The target is mycoredoxin, from Actinomycetes.

Target sequence: MSTLNAPTADRPTIFTTTWCGYCKRLKSQLDRAGVAYDEINIEEVPDGAALVQKANGGNETVPTVWFADGSTLTNPSARQVQDKLA

Starting binder sequence: SHFNFINDNMSLDEIVIALKEMAKHTKDPRQRAKVEQSIKEALDIESKEDLRFFIEGLIELRKQIEREGNLELAMDIQILIRSAQRVLQ

Here is the predicted structure of the unmutated complex.
Amino acid sequence: MSTLNAPTADRPTIFTTTWCGYCKRLKSQLDRAGVAYDEINIEEVPDGAALVQKANGGNETVPTVWFADGSTLTNPSARQVQDKLA
Amino acid sequence: SHFNFINDNMSLDEIVIALKEMAKHTKDPRQRAKVEQSIKEALDIESKEDLRFFIEGLIELRKQIEREGNLELAMDIQILIRSAQRVLQ
Repeated sequence: MSTLNAPTADRPTIFTTTWCGYCKRLKSQLDRAGVAYDEINIEEVPDGAALVQKANGGNETVPTVWFADGSTLTNPSARQVQDKLA
Repeated sequence: SHFNFINDNMSLDEIVIALKEMAKHTKDPRQRAKVEQSIKEALDIESKEDLRFFIEGLIELRKQIEREGNLELAMDIQILIRSAQRVLQ
């Protein structure tokens, strides 16, 4: 059983690493849009890496965004995240 | 290593070529995957803001690769960072 807390309807979880430029861009865009989110660094949290691998068919592509309905988006734009929260 | 063409005055297209060659010569698959993501990010640059995030990502990648003990790859990344910063200017 994963120890990760599932996201809430208005607060998705973003899986990241520190070296991920796409992650930095997504976070900046969501911050500017006023979208709340939690962040999990998959190099620090093994259960996060495992979830990303499961969501992405075995790879650890980041950013991966996890939503309250259990779905994920792989490398989404900020618009795609906002549309899914709406 | 085939990296004698890597220098601090490369265009973005040349940086992409360099990253591809670096990925081909990176034996650790996890490190190779990180370099491969940098290639995708470089190919998607459309603005100075995109380039700035790309550079920030490379800076962190260099630090991570250095911590993992691949000093040759880390040095090559550092040279690419300098080139990308020059392109930003």

None of these binders was made or tested, so every structure and binding effect here is a prediction.

The first candidate carries E60F. It seems, from the prediction, that this variant binds far less strongly than the template, meaning the best design so far, which for now is the starting sequence. Glu60, on the binder's third helix, rests against the target's loop residues Thr18 and Trp19. With phenylalanine there, the binder cannot be placed reliably, perhaps because a rigid ring does not fit where a flexible, polar chain does. The edit is dropped.

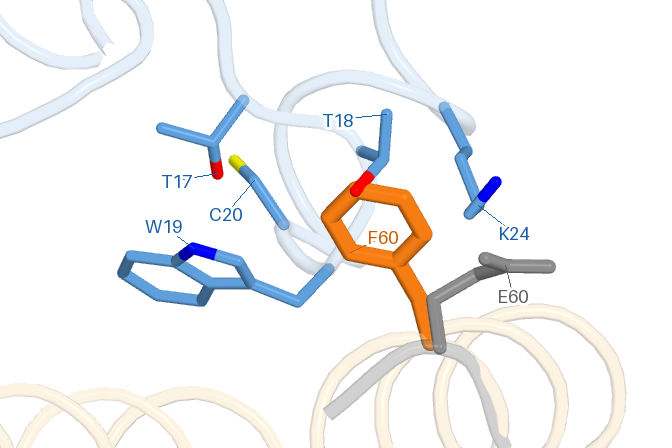
E60F laid onto the template's pose near target Thr18 and Trp19, with the old side chain in gray, the new one in orange and target residues in blue. Throughout, dashed lines are the polar contacts of just the one model drawn; the text follows the consensus of the predictions, so the two can differ.

F53T is expected to weaken binding sharply. Phe53, also on the binder's third helix, lies across Lys24, Arg25 and Ser28 of a target helix. Lysine and arginine have long hydrocarbon stems that make a good bed for an aromatic ring. Threonine is probably too short to cover them, and no dependable complex emerges, so Phe53 stays.

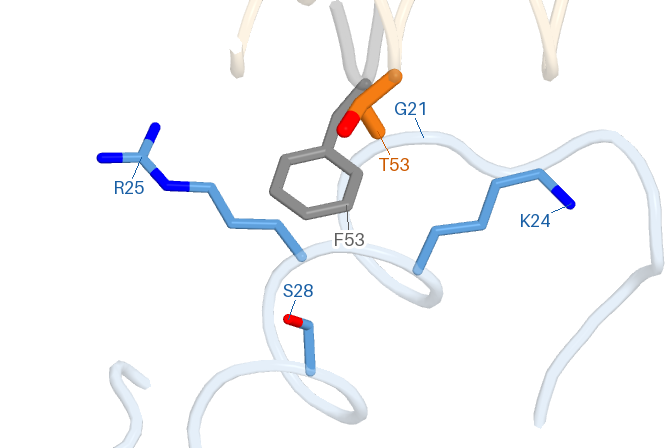
F53T beside target Lys24, Arg25 and Ser28.

The short version for E60S: likely worse binding in the prediction. Serine keeps the glutamate's contact with target Trp19 and trades its packing against Thr18 for a hydrogen bond to that residue's backbone. The new bond apparently fails to make up for the longer side chain's reach or charge, and the template keeps Glu60.

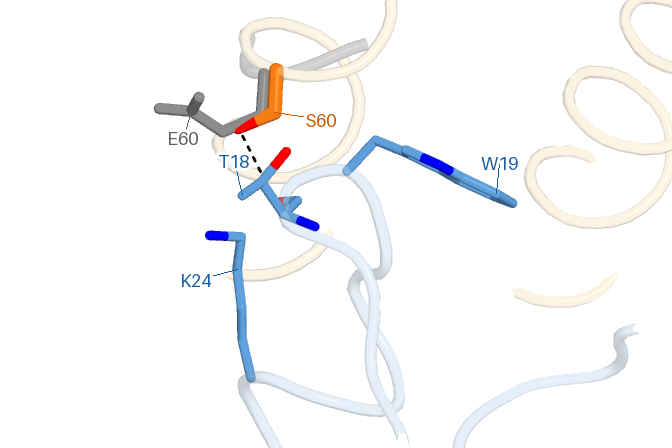
E60S with target Thr18, Trp19 and Lys24.

Introduced into the binder, Q64H gives a predicted affinity that is about the same. Gln64, on the third helix, only brushes target Glu43, whereas histidine settles against target Trp19. Meanwhile, binder Lys34 loses its salt bridge to Glu43 and binder Gln37 loses its packing against Trp19. The gain and losses may cancel, and the template is unchanged.

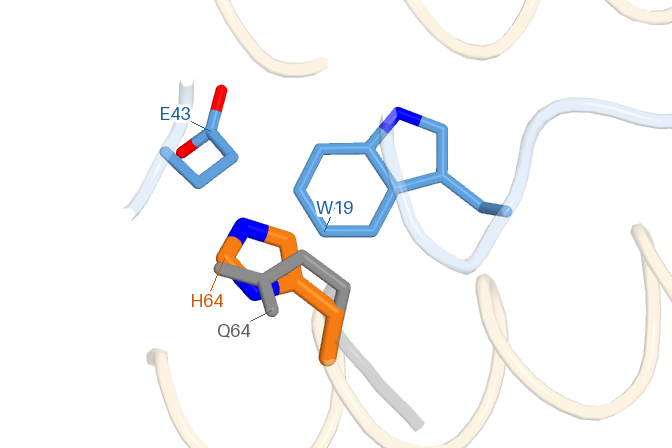
Q64H near target Trp19 and Glu43.

It seems that the E60Y variant, as modelled, binds much less strongly than the template. The glutamate's contacts with target Thr18 and Trp19 give way to an uncertain arrangement. Both aromatic replacements fare worse than serine, which suggests that a bulky ring is a bigger problem here than a short side chain. The candidate is set aside.

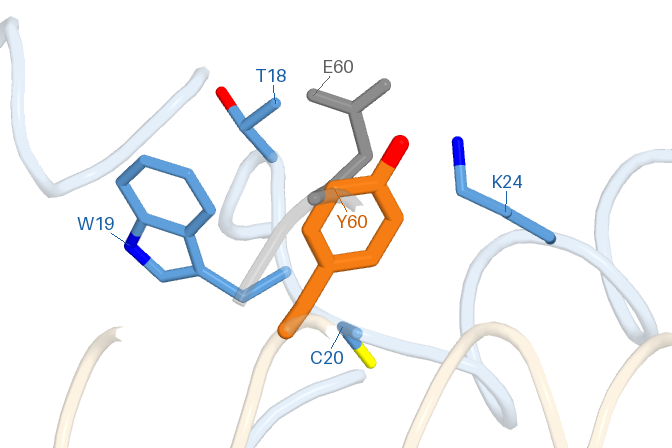
E60Y among target Thr18, Trp19, Cys20 and Lys24.

K34L is expected to weaken binding greatly. Lys34, on the binder's second helix, does two jobs: it leans on target Trp19 and forms a salt bridge with target Glu43. Leucine offers hydrocarbon but has less reach and no charge. Either loss could explain why the variant finds no convincing position on the target, and lysine is retained.

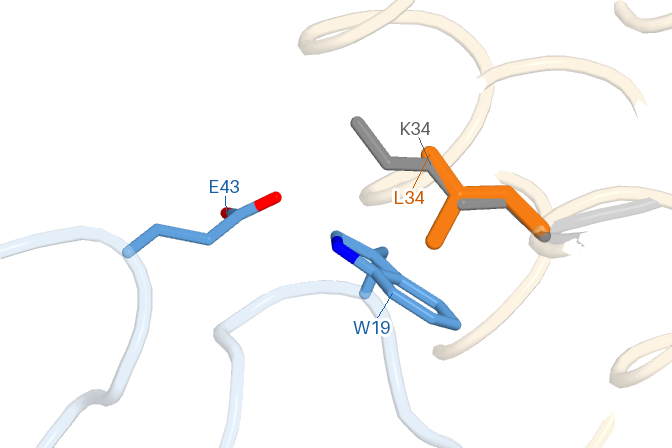
K34L laid onto the template's pose, with target Trp19 and Glu43.

The short version for E41K: likely far worse binding, as computed. Glu41, on the binder's second helix, nestles against target Gly21 and Tyr22 and hydrogen-bonds to their backbone. These residues sit at the start of a helix, where exposed amide groups typically welcome a negative side chain. Lysine reverses the charge and cannot accept such bonds, a plausible reason why no trustworthy complex appears. Glu41 stays.

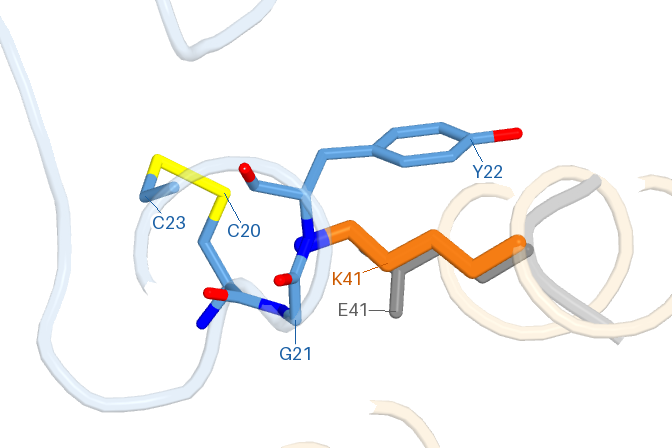
E41K laid onto the template's pose near target Cys20, Gly21, Tyr22 and Cys23.

Introduced together, E41W, D50E and E56D give a predicted affinity that is badly compromised. In the template, Glu41 bonds to the target backbone, while on the third helix Asp50 forms a salt bridge with target Arg25 and Glu56 lies against target Lys24. The candidate has no reliable placement and is discarded. Losing the carboxylate at position 41 is a reasonable suspect, but the two changes in side-chain length could also contribute.

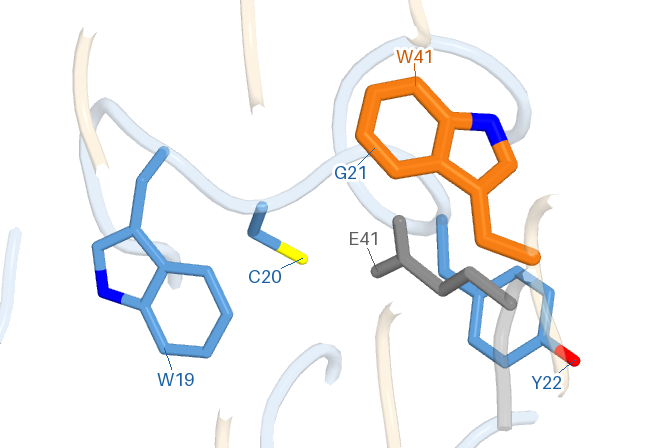
E41W, one of this candidate's edits, with target Trp19, Cys20, Gly21 and Tyr22.

It seems that the G57A variant binds more strongly than the template in the prediction. Gly57, on the binder's third helix, only grazes target Trp19 and Lys24. Alanine's methyl group fits against Trp19, and binder Gln64 now meets that residue too. Filling a small gap probably helps, as may alanine's greater preference for helices. This candidate becomes the template.

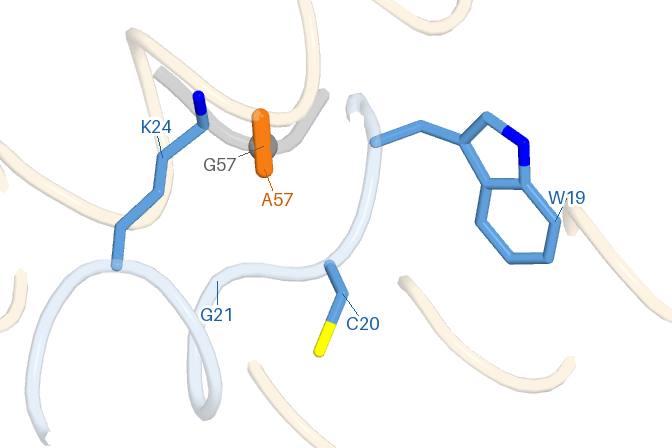
G57A with target Trp19, Cys20, Gly21 and Lys24.

K40P is expected to improve binding. In the current template, Lys40 on the second helix hardly reaches target Tyr22. Proline presses against that tyrosine, and the binder backbone at this position hydrogen-bonds to it, as it does in the starting design. Binder Glu49 also gains a hydrogen bond to target Ser28. Proline often disrupts helices, but here its compact ring may suit the aromatic neighbor well enough to outweigh that. K40P joins G57A in the template.

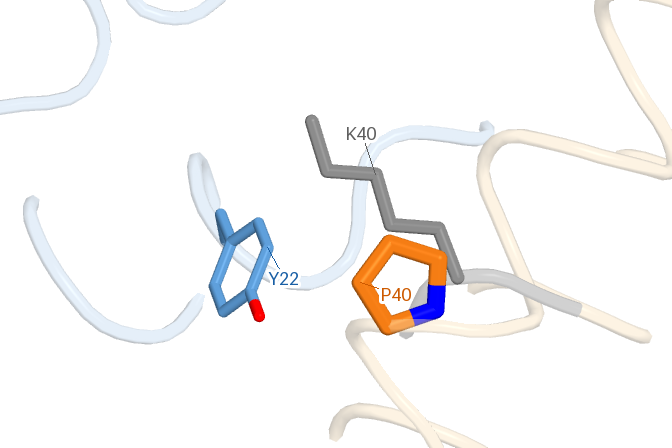
K40P beside target Tyr22.

The short version for E41V: likely a large drop in predicted binding. Binder Glu41 still holds the backbone of target Gly21 and Tyr22, and its own backbone bonds to target Arg25. Valine's side chain cannot form hydrogen bonds, and the variant's placement is unresolved. As with lysine, the missing carboxylate looks like the problem, and the edit is dropped.

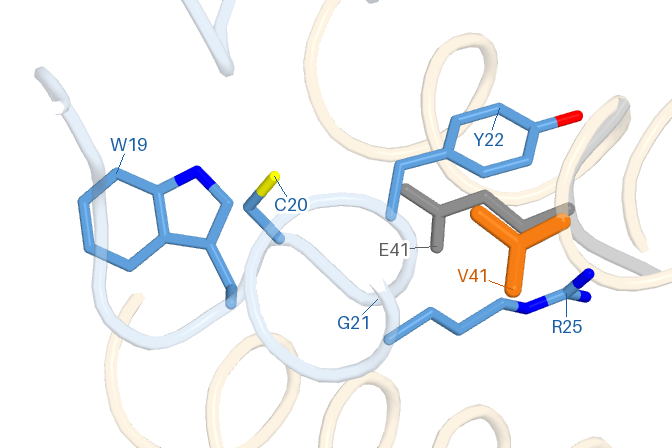
E41V laid onto the template's pose near target Gly21, Tyr22 and Arg25.

Introduced into the updated template, Q64H gives a computed affinity that is again roughly conserved. Binder Gln64 now already sits against target Trp19, and histidine does the same. One contact apparently replaces an equivalent one, so the template stays as it is.

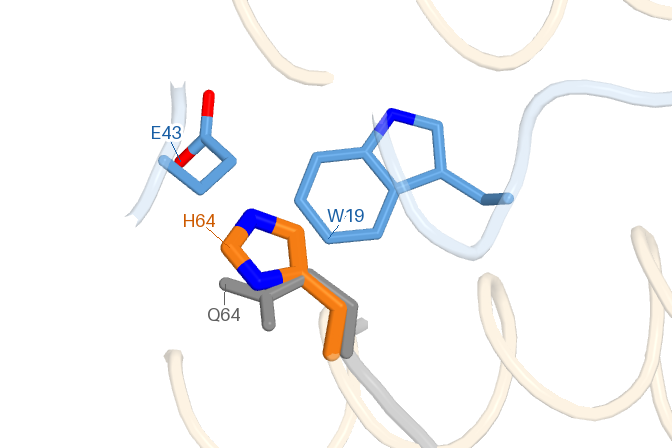
Q64H in the updated template, with target Trp19 and Glu43.

It seems that the Q64S variant, as modelled, binds about as strongly as the template. Serine gives up most of the glutamine's contact with target Trp19. In exchange, two contacts from the starting design return: binder Lys34 pairs with target Glu43, and binder Gln37 rests on Trp19. That compensation may explain the even result, and the edit is not carried forward.

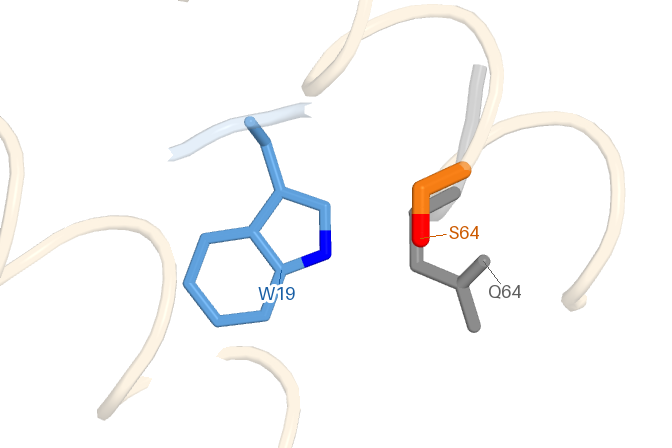
Q64S beside target Trp19.

E56R is expected to weaken binding severely. Binder Glu56 lies alongside target Lys24, putting a negative residue near a positive one, although no salt bridge is modelled. Arginine adds bulk and makes the charges alike, either of which could explain why the binder no longer settles into a clear position. The template keeps its glutamate.

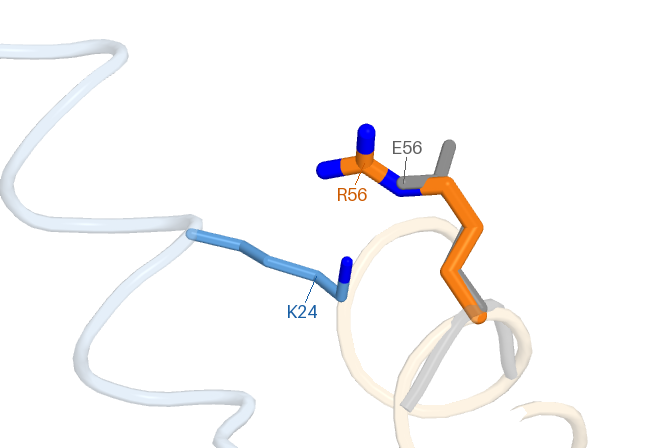
E56R laid onto the template's pose beside target Lys24.

The short version for Q37N: likely much worse binding, according to the prediction. Gln37, on the binder's second helix, makes only glancing contact with target Trp19, Cys20 and Val62. Yet shortening it by one carbon leaves no dependable complex. These light contacts do not explain so large a loss. Gln37 stays.

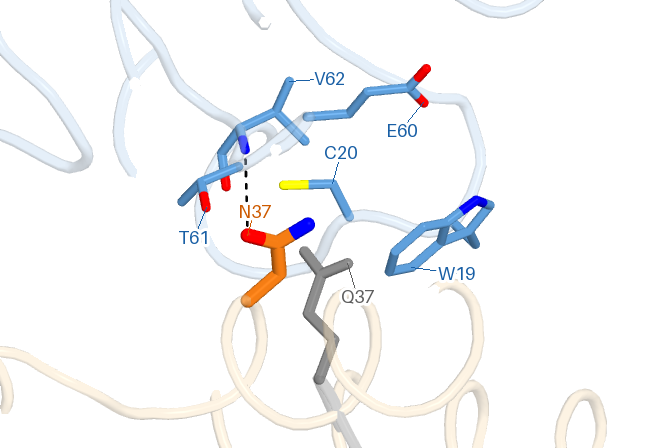
Q37N near target Trp19, Cys20 and Val62.

Introduced at the same position, Q37Y gives a predicted affinity that is compromised. Where glutamine skims the surface, tyrosine lies against target Trp19 and Cys20 and hydrogen-bonds to the backbone of target Val62. Binder Lys34 regains its salt bridge to target Glu43, but binder Glu49 loses its bond to target Ser28. The large ring may shift the binder unfavorably, though the contacts alone do not settle it. The candidate is passed over.

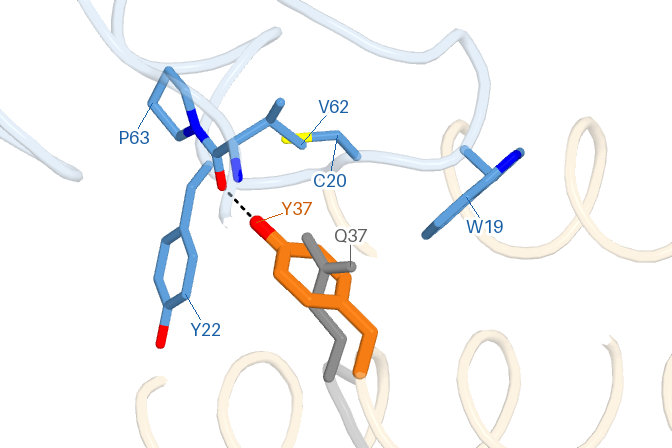
Q37Y near target Trp19, Cys20 and Val62.

It seems that the variant combining S38Q, Q64H and L71I binds more strongly than the template in the prediction. Ser38, on the binder's second helix, has no lasting contact with the target, whereas the longer glutamine hydrogen-bonds to the backbone of target Trp19. Binder position 64 touches Trp19 before and after, and position 71, on the fourth helix, makes no consistent contact in either form. Binder Glu60 loses its packing against Trp19.

Since Q64H alone changes little, the new hydrogen bond is an appealing explanation, but neither S38Q nor L71I is tried separately, so the credit belongs to the set. All three edits are kept.

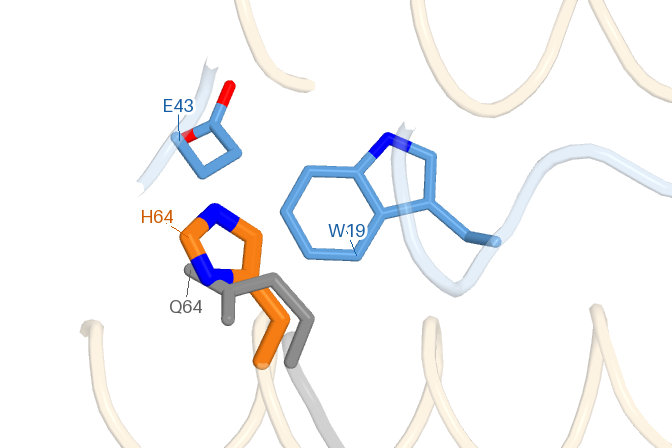
Q64H, one of this candidate's edits, with target Trp19 and Glu43.

That candidate is the best overall. It carries S38Q, K40P, G57A, Q64H and L71I, its interface is modelled with confidence, and it is predicted to bind far better than the starting design.

Final binder sequence: SHFNFINDNMSLDEIVIALKEMAKHTKDPRQRAKVEQQIPEALDIESKEDLRFFIEALIELRKHIEREGNIELAMDIQILIRSAQRVLQ

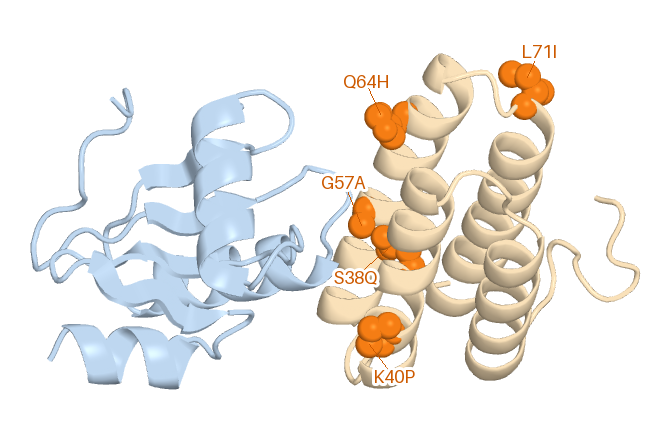
The whole final complex, with the target in pale blue, the binder in pale orange and side chains that differ from the start as orange spheres.

The predictions favor a binder whose second and third helices fit closely around the target's Trp19 loop and the helix that follows it. Binder Lys34, Ala57, Leu61 and His64 surround the tryptophan, while Gln38 bonds to its backbone and Glu60 rests on neighboring Thr18. Alanine is preferred to glycine at binder position 57, and position 64 is forgiving, accepting glutamine, histidine or serine.

At the start of the target helix, the predictions favor a glutamate at binder position 41 to accept hydrogen bonds from the backbone of Gly21 and Tyr22, with binder Pro40 and Asp44 also engaging the tyrosine. Farther along, the target is positively charged, and the favored binder answers with an aromatic ring flanked by acids. Its Phe53 covers target Lys24, Arg25 and Ser28, its Glu49 and Asp50 pair with target Arg32 and Arg25 respectively, and its Glu56 lies beside Lys24. The roles of binder Asp44, Glu49, Asp50 and Leu61 rest on modelled contacts, since none is edited on its own.

The binder changes that the predictions disfavor are losing the acid at 41, reversing the charge at 56, trading the ring at 53 for threonine and replacing Lys34 with leucine. Glutamate is preferred to serine or an aromatic ring at 60, and glutamine to asparagine or tyrosine at 37, even when the replacement adds a hydrogen bond.